Client: A histidine on a strand sits at the heart of the site my antibody Fv is modelled against. The target is a GAF domain-containing protein from a Flavobacteriales bacterium.

The target sequence: MNLASPPLRDLAERLLAEERAPGEGASDPPVARVCGKLGALLSKLAGAAGYRSLLSRALALAQVEAPALKTLHVLPDGKLIGFYEATEGTHKEEFARSEVALVAQLLGLLNTFIGEPLTLQLVKEAWPEIVLDPSSDSPKT

The starting design: VH: EVQLVESGGGLVKPGGSLRLSCAASGYTFIRHIMHWVRQAPGKGLEWIGYILTGSGITHYNEKFKTRFTISVDKAKNSAYLQMNSLRAEDTAVYYCTRQSKKGNGLDYWGQGTLVTVSS VL: DIQMTQSPSSLSASVGDRVTITCRASEDILKQLAWYQQKPGKVPKLLIYDASKLQTGVPSRFSGTGSGTDYTLTISSLQPEDVATYFCQQSFEDPWTFGQGTKLEIK

A model of the two together, with the target as the first chain:
């Protein structure tokens, strides 16, 4: 099963871009921060266990296309771990695609769980400056 | 050739401690998560926990969390299981086993080391 | 914790028989399931990962299928060297858990 449609991959890329740190040695990769922000909001709706369950499902779905994610684990508190092991021997571009796959699957599960309107509302709450449809809504631009 | 070799098992009295070692060879140690699994005589397999060999992060089965500690020495390509406050029920063969990068299966196992906890 | 229940606990079969062993998870594990073989006096050996993918070096008479909570290991034509205990194991959620094992004997 693949919930990561092309529009969701585009949104995932933008969310990941919002979380890229300027410093090189940041210990949390962008995917951890994106998931963490969504998780904080989702825990209010579904509890910490509910978020953990959604994230675990997103990870399992993303691993089908992104083998680098196989070393990642979701802890009981919803934290992702295993990034150092995932990046060893993995080209940066491949890992970046893996990050997109994970975030896109999580967004797809959210669409299934709470519907697209609320999903996009949570995204906008977490990233107020995000442009949700820059290329497809431009009949007025 | 991938090899995992456990050592450090033996006879210990209740309340005692043992440190098990797992020497790994034939692969890039820090790319693979290492697990510890035990098997009591004539019984099934019981997962103890894992260590992320690159970062040092550990996670444990709650049953063992307060008494067992997993660690690594990256320079020696080795993982360790420190077992404290041992009980008779801890009598088992202890395995280190490597997590595959292709899937979440445990693709290589050591020969095991026997720990016997007896008065 | 996700409980893994195997069936049957033991079985006897003849050489050449088709053998099936089932494993049920207490919740959906999204095919994050492995099968292991442990021959008498030996260490466990990975047979199948991701529910259906055959580990390198494992004979093609072994196969796995399943999804959701229900998974099956099949030996298409039992051989004498397949005498072993078989374990399933989920890796979807920590703690990783094993089934109780299925002991397979010849005859």
């Amino acid at each position: 099963m693949n919930l990561a449609s092309p529009p969701l991959r585009d949104l995932a890329e933008r969310l990941l871009a919002e979380e890229r740190a300027p410093g090189e040695g940041a210990s949390d990769p962008p995917v951890a921060r994106v998931c963490g922000k969504l998780g904080a909001l989702l825990s209010k709706l579904a509890g910490a266990a509910g978020y953990r369950s959604l994230l675990s499902r997103a990870l399992a779905l993303a691993q089908v296309e992104a083998p680098a994610l196989k070393t990642l684990h979701v802890l009981p508190d919803g934290k992702l771990i295993g990034f150092y092991e995932a990046t060893e021997g993995t080209h940066k571009e491949e890992f970046a695609r893996s990050e997109v796959a994970l975030v896109a699957q999580l967004l797809g599960l959210l669409n299934t769980f709470i519907g697209e309107p609320l999903t996009l509302q949570l995204v906008k709450e977490a990233w107020p400056e995000i442009v949700l449809d820059p290329s497809s809504d431009s009949p007025k631009t | 050739e991938v090899q995992l070799v456990e050592s450090g098992g033996g006879l210990v009295k209740p309340g005692g401690s043992l440190r098990l070692s797992c020497a790994a060879s034939g692969y890039t140690f820090i790319r693979h998560i290492m697990h510890w699994v035990r098997q009591a005589p004539g019984k099934g397999l019981e997962w103890i926990g894992y260590i992320l060999t690159g970062s040092g992060i550990t996670h444990y089965n709650e049953k063992f969390k307060t008494r067992f500690t997993i660690s690594v020495d990256k320079a020696k390509n080795s993982a360790y299981l420190q077992m404290n406050s041992l009980r008779a029920e801890d009598t088992a063969v202890y395995y280190c086993t490597r997590q595959s990068k292709k899937g979440n299966g445990l693709d290589y196992w050591g020969q095991g080391t026997l720990v016997t906890v007896s008065s | 914790d996700i409980q893994m229940t195997q069936s049957p606990s033991s079985l006897s079969a003849s050489v050449g028989d088709r053998v099936t062993i089932t494993c049920r998870a207490s919740e959906d594990i999204l095919k994050q399931l492995a099968w292991y073989q442990q021959k008498p006096g030996k260490v466990p050996k990975l047979l199948i990962y991701d529910a259906s993918k055959l580990q390198t070096g494992v004979p093609s008479r072994f196969s796995g299928t399943g999804s959701g909570t229900d998974y099956t290991l099949t030996i298409s034509s039992l051989q004498p060297e397949d005498v072993a205990t078989y374990f399933c194991q989920q890796s979807f959620e920590d703690p990783w858990t094993f089934g109780q094992g299925t002991k397979l004997e010849i005859k």

What surrounds that histidine?

Consultant: It is target H73, numbering sequentially along each chain rather than by an antibody scheme. Heavy-chain Y50 and Q99 hydrogen-bond to it, and light-chain W96 rests against it. Heavy-chain CDR-H2 covers target I81 and E85, while the light chain lies along the target helix carrying R57 and A60. Every structure and binding outcome here is a computed prediction, not a measurement.

Client: In the first trial, can heavy-chain K101P out-bind the starting design?

Consultant: Yes, it is predicted to, and it becomes the best design so far. The CDR-H3 lysine lies against target T71 and hydrogen-bonds to the backbone of target E85. Proline only grazes target K70, and backbone hydrogen bonds from heavy-chain T53 and light-chain D94 also disappear. The contacts don't explain the gain, though proline may stiffen the loop in a useful shape.

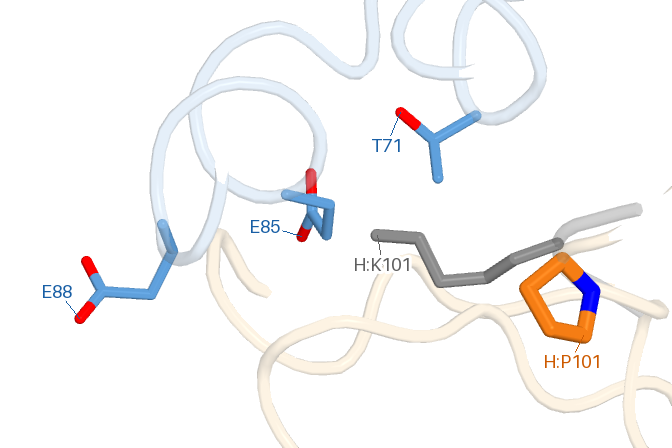
Heavy-chain K101P, with the old side chain gray, the new one orange, and target T71, E85 and E88 blue. Here and below, any dashes link polar atoms that lie close in one sampled model; only those that persist from model to model count as bonds in the text.

Client: Would adding heavy-chain K102R hurt how this binder sticks?

Consultant: No, the prediction shows no real effect, so the change is not kept. Lysine and arginine are both positive, and each only brushes target K70 from this CDR-H3 position.

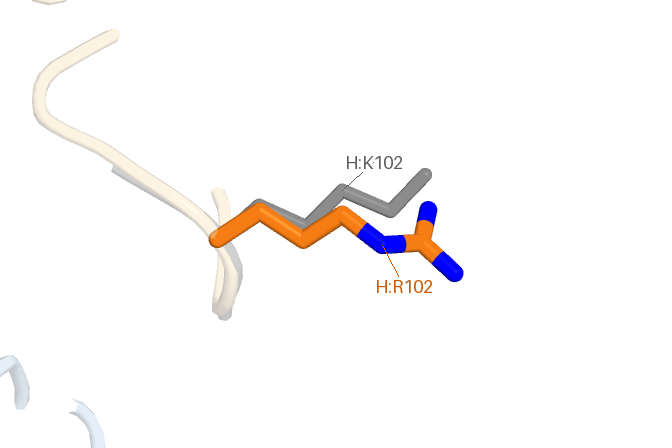
Heavy-chain K102R, with no target residue close enough to be drawn.

Client: Can I order heavy-chain I33Q with L52W without worrying about losing binding?

Consultant: No, predicted binding drops sharply. Heavy-chain I33 in CDR-H1 sits against target T71, and heavy-chain L52 in CDR-H2 fits against target I81, G82 and E85. The variant can't be placed reliably on the target. Polar glutamine or bulky tryptophan could spoil that close fit, but their effects can't be separated.

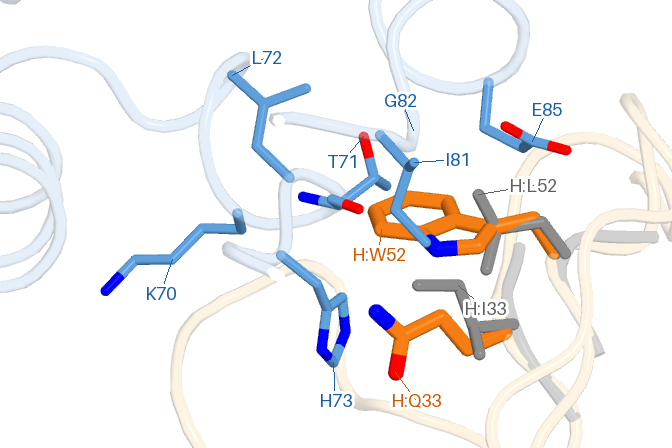
Heavy-chain I33Q and L52W laid onto the earlier design's pose, near target T71, I81, G82 and E85.

Client: Can heavy-chain R31K with light-chain D94E out-bind the best design so far?

Consultant: No, it is predicted to fall far short. The CDR-H1 arginine lies against target E88 and G89, hydrogen-bonding to the latter's backbone, and the CDR-L3 aspartate hydrogen-bonds to target H73. Both changes preserve charge, yet no dependable bound arrangement emerges, suggesting that shape matters at one or both positions.

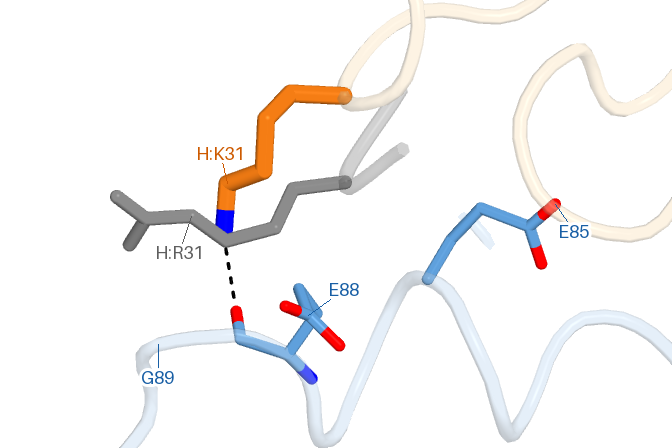
Heavy-chain R31K beside target E85, E88 and G89.

Client: Would heavy-chain Q99L weaken binding?

Consultant: Yes, it's predicted to hurt badly. This CDR-H3 glutamine hydrogen-bonds to target H73 and the backbone of target K70. With leucine, the binder's position becomes uncertain. Leucine is similar in size but its side chain cannot hydrogen-bond, so the missing amide is the likely cause.

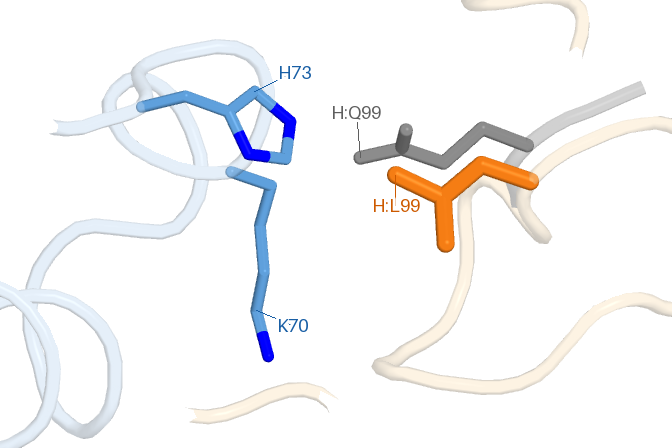
Heavy-chain Q99L beside target K70 and H73.

Client: Can I order heavy-chain K102R with N104R without losing binding?

Consultant: Yes, predicted binding improves, and both join heavy-chain K101P in the best design so far. Heavy-chain N104 has no consistent contact, whereas the longer arginine reaches from CDR-H3 to hydrogen-bond with the backbone of target K70 and L72. Light-chain Q32 also gains a hydrogen bond to target Q63, while heavy-chain I30 eases off target E88. Heavy-chain R102 still only skims target K70, and that change alone makes no real difference, so N104R probably supplies the benefit.

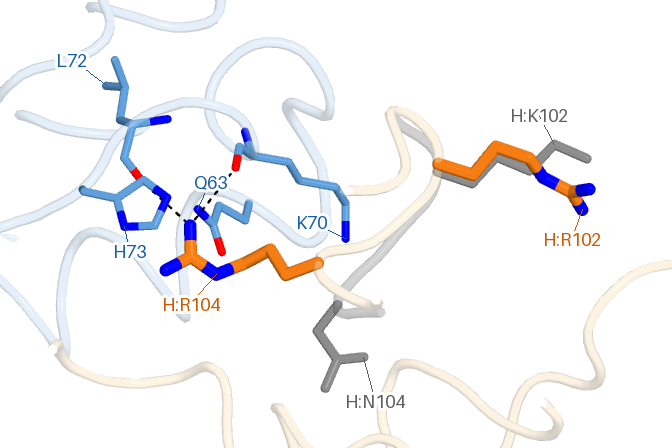
Heavy-chain K102R and N104R with target Q63, K70, L72 and H73.

Client: Can light-chain D94E on its own improve on that design?

Consultant: No, its predicted binding is far weaker. Glutamate keeps the aspartate's hydrogen bond to target H73, but heavy-chain R104 loses its bond to the backbone of target K70. The extra length may nudge the binder out of alignment, although the contacts only partly explain so large a drop.

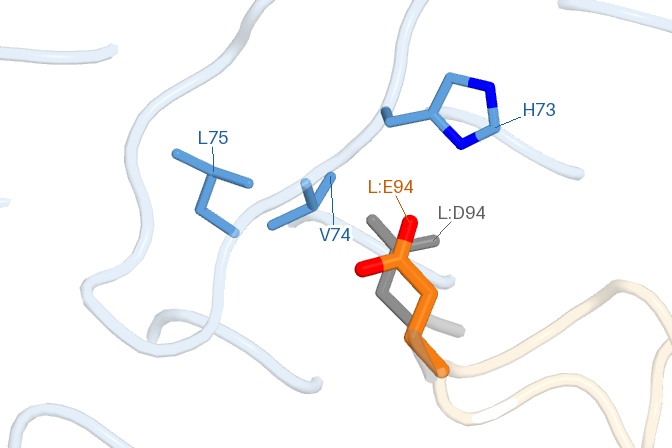
Light-chain D94E beside target H73, V74 and L75.

Client: Would heavy-chain R102E with light-chain D94P hurt?

Consultant: Yes, the pair is predicted to weaken binding. Heavy-chain position 102 stays at the fringe of target K70 despite the reversed charge. Proline gives up the hydrogen bond to target H73 and just grazes target V74. Heavy-chain I33 gains contact with target H73, but heavy-chain R104 loses its bond to target K70, and light-chain Q32 leaves target A60. Losing the aspartate is a plausible cause, though this trial doesn't isolate it.

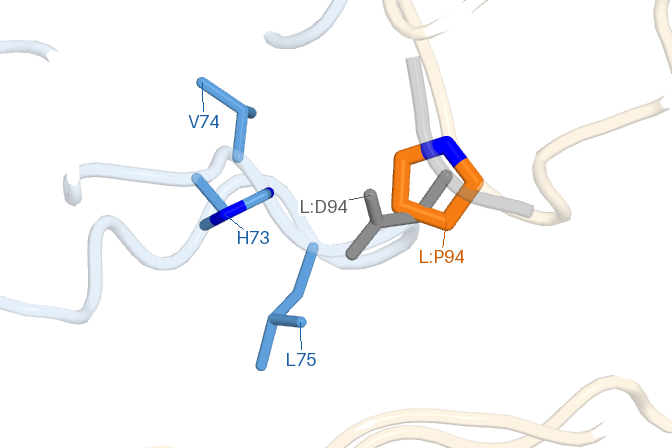
Light-chain D94P beside target H73, V74 and L75.

Client: Is heavy-chain R31K with I33F safe to order?

Consultant: No, binding is expected to fall steeply. Lysine still touches target E88, but lacks the arginine's hydrogen bond to that backbone and its contact with target G89. Phenylalanine keeps the isoleucine's contact with target T71 and also reaches target H73. Meanwhile, heavy-chain S55 loses a hydrogen bond to target E85, heavy-chain Q99 loses its bond to target K70, and light-chain Q32 slips off target A60. The larger ring may displace its neighbours, but either change could contribute.

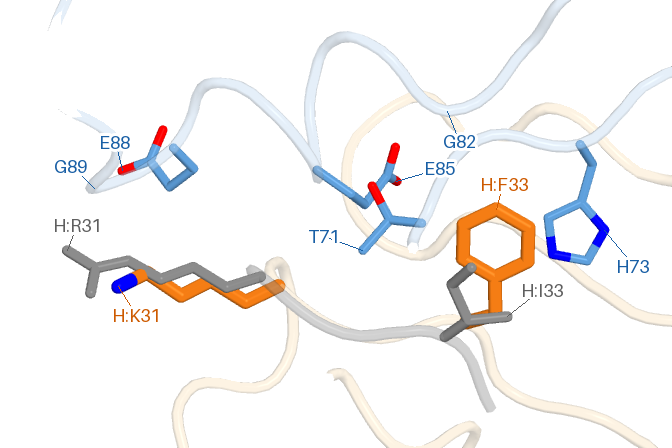
Heavy-chain R31K and I33F with target T71, H73, E88 and G89.

Client: Can heavy-chain I30T with light-chain D94E beat the best design so far?

Consultant: No, the prediction puts it far behind. In CDR-H1, threonine only skirts target Y84, E85 and E88, as isoleucine does. The glutamate makes glancing contact with target H73 and L75 without the aspartate's hydrogen bond, and heavy-chain R104 again loses its bond to target K70. Given its showing alone, light-chain D94E could account for the drop.

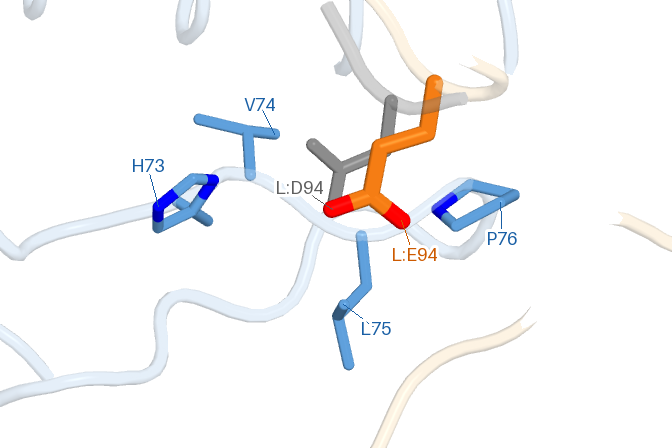
Light-chain D94E with target H73, V74, L75 and P76.

Client: Would heavy-chain G54K with light-chain D94E loosen the binder's hold?

Consultant: Yes, the predicted loss is large. The glutamate retains the hydrogen bond to target H73. In CDR-H2, lysine leans on target Y84, but the glycine's backbone bond to target E85 is gone. Heavy-chain S55 also loses its bonds to that residue, and heavy-chain R31 leaves target G89. Lysine may distort the loop, but its cost is unclear because light-chain D94E is already damaging.

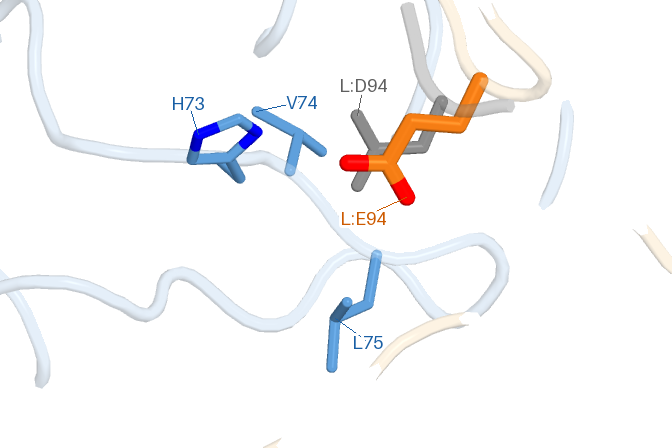
Light-chain D94E near target H73, V74 and L75.

Client: Can I order heavy-chain Y50T and expect binding to hold?

Consultant: No, modelled binding drops. This CDR-H2 tyrosine hydrogen-bonds to target H73 and lays its ring against that histidine and target I81. Threonine also has a hydroxyl, but seems too short, scarcely reaching the histidine. Heavy-chain Q99 loses its bond to target H73 as well, and heavy-chain R31 no longer nestles against target E88 and G89.

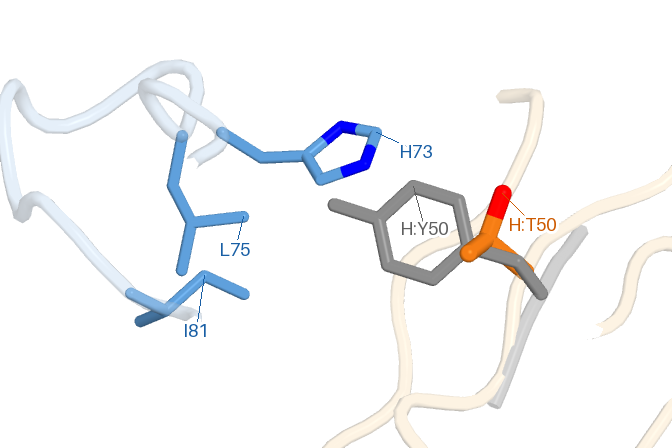
Heavy-chain Y50T beside target H73, L75 and I81.

Client: Can light-chain Q32N with D94E out-bind the best design so far?

Consultant: No, it is computed to be much weaker. The CDR-L1 glutamine touches target A60 and hydrogen-bonds to target Q63, while the aspartate bonds to target H73. The variant gives no trustworthy complex to inspect. Asparagine might lack the reach, but light-chain D94E could explain the result by itself.

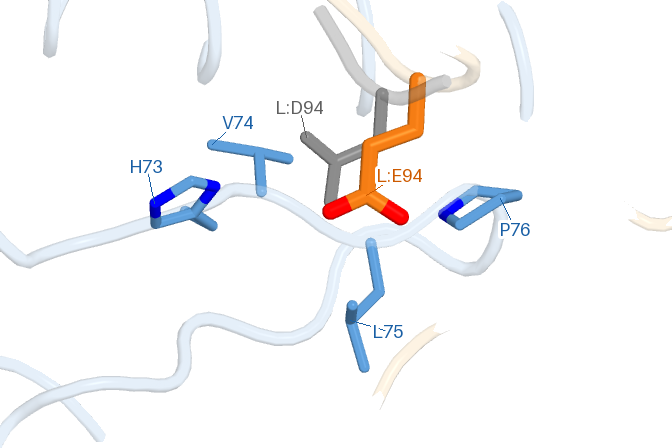
Light-chain D94E alongside target H73, V74, L75 and P76.

Client: Would heavy-chain G54T with G56R hurt?

Consultant: Yes, binding is predicted to suffer. Threonine keeps the glycine's backbone bond to target E85 and adds packing against target Y84 and E85. Heavy-chain position 56 makes no lasting contact either way. Heavy-chain T53 gains a backbone bond to target E85, while heavy-chain R31 loses touch with target G89. These contacts don't explain the decline. Perhaps CDR-H2 needs glycine's backbone freedom at one or both positions.

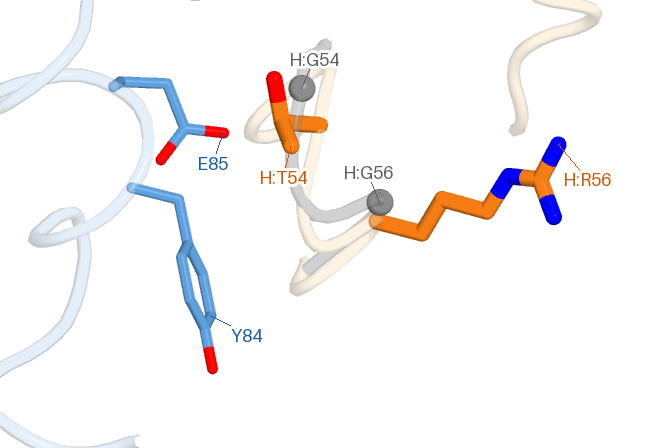
Heavy-chain G54T and G56R with target Y84 and E85.

Client: Can I order heavy-chain R31K alone without risking binding?

Consultant: No, binding is expected to drop. Lysine stays against target E88 but loses the hydrogen bond to its backbone and the contact with target G89. Since the charge is unchanged, arginine's reach and broad hydrogen-bonding tip probably suit this helix better.

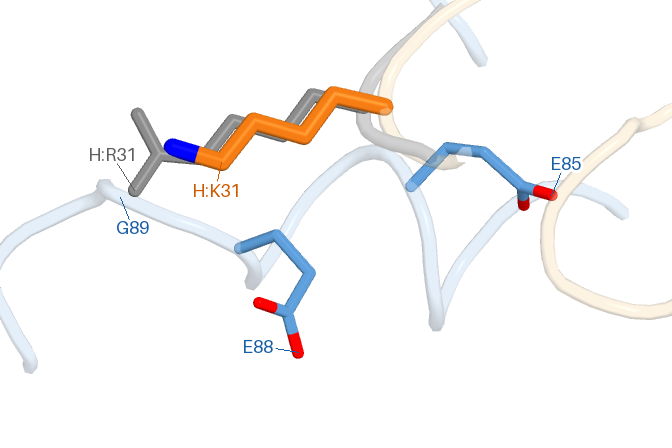
Heavy-chain R31K near target E85, E88 and G89.

Client: Can heavy-chain P101G with light-chain D50N out-bind the best design so far?

Consultant: No, it falls far short in the prediction. The proline has no persistent target contact, while light-chain D50 in CDR-L2 forms a salt bridge with target K70. The variant finds no convincing placement. Glycine may loosen CDR-H3 and asparagine removes the bridge's negative charge, so either could be responsible.

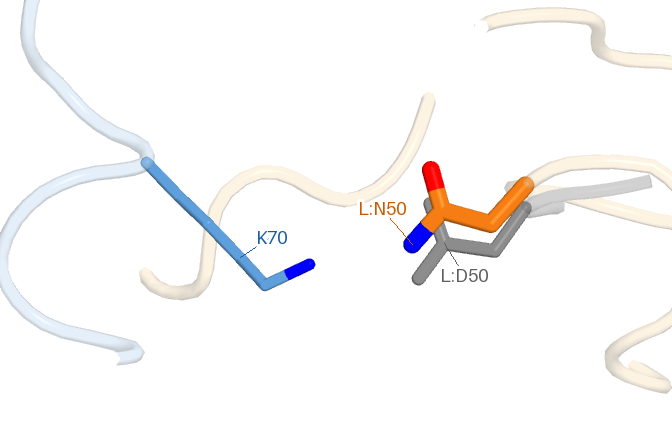
Light-chain D50N laid onto the earlier design's pose, beside target K70.

Client: Which design comes out best overall?

Consultant: The one carrying heavy-chain K101P, K102R and N104R. It is predicted to bind far better than the start, with moderate confidence in the modelled interface.

Its sequence: VH: EVQLVESGGGLVKPGGSLRLSCAASGYTFIRHIMHWVRQAPGKGLEWIGYILTGSGITHYNEKFKTRFTISVDKAKNSAYLQMNSLRAEDTAVYYCTRQSPRGRGLDYWGQGTLVTVSS VL: DIQMTQSPSSLSASVGDRVTITCRASEDILKQLAWYQQKPGKVPKLLIYDASKLQTGVPSRFSGTGSGTDYTLTISSLQPEDVATYFCQQSFEDPWTFGQGTKLEIK

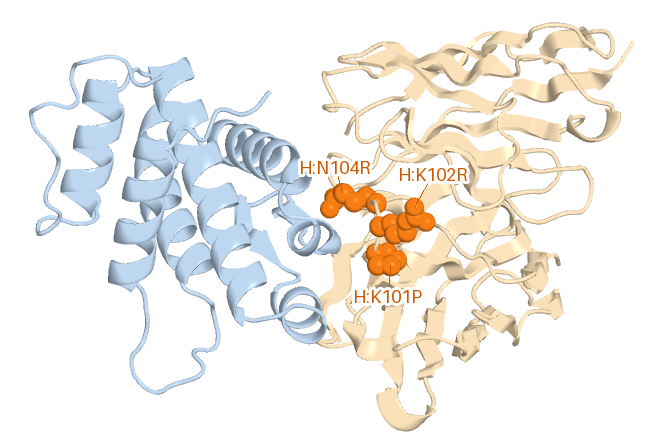
The whole final complex, with the target pale blue, the binder pale orange, and heavy-chain K101P, K102R and N104R as orange spheres.

Client: So what does this target want from a binder?

Consultant: The predictions favor hydrogen-bonding side chains of well-matched length around target K70 to H73: tyrosine at heavy-chain 50, glutamine at heavy-chain 99, arginine at heavy-chain 104 and aspartate at light-chain 94. They also favor arginine at heavy-chain 31, against target E88 and G89, and proline at heavy-chain 101, perhaps for loop shape.

Less certain, because they change only in pairs, are the aliphatic heavy-chain I33 and L52, the CDR-H2 glycines near target E85, light-chain Q32, and acidic light-chain D50 opposite target K70. Other contacts go untested, including light-chain L30 and F92 against the target helix, and salt bridges from light-chain D28 and E93 to target R57 and R52, respectively.

The predictions argue against removing the polar groups or the tyrosine ring around target H73, and suggest caution about adding bulk where the fit is already close. Even swaps that preserve charge, such as light-chain D94E and heavy-chain R31K, are best avoided at these contacts, where reach and shape appear to matter.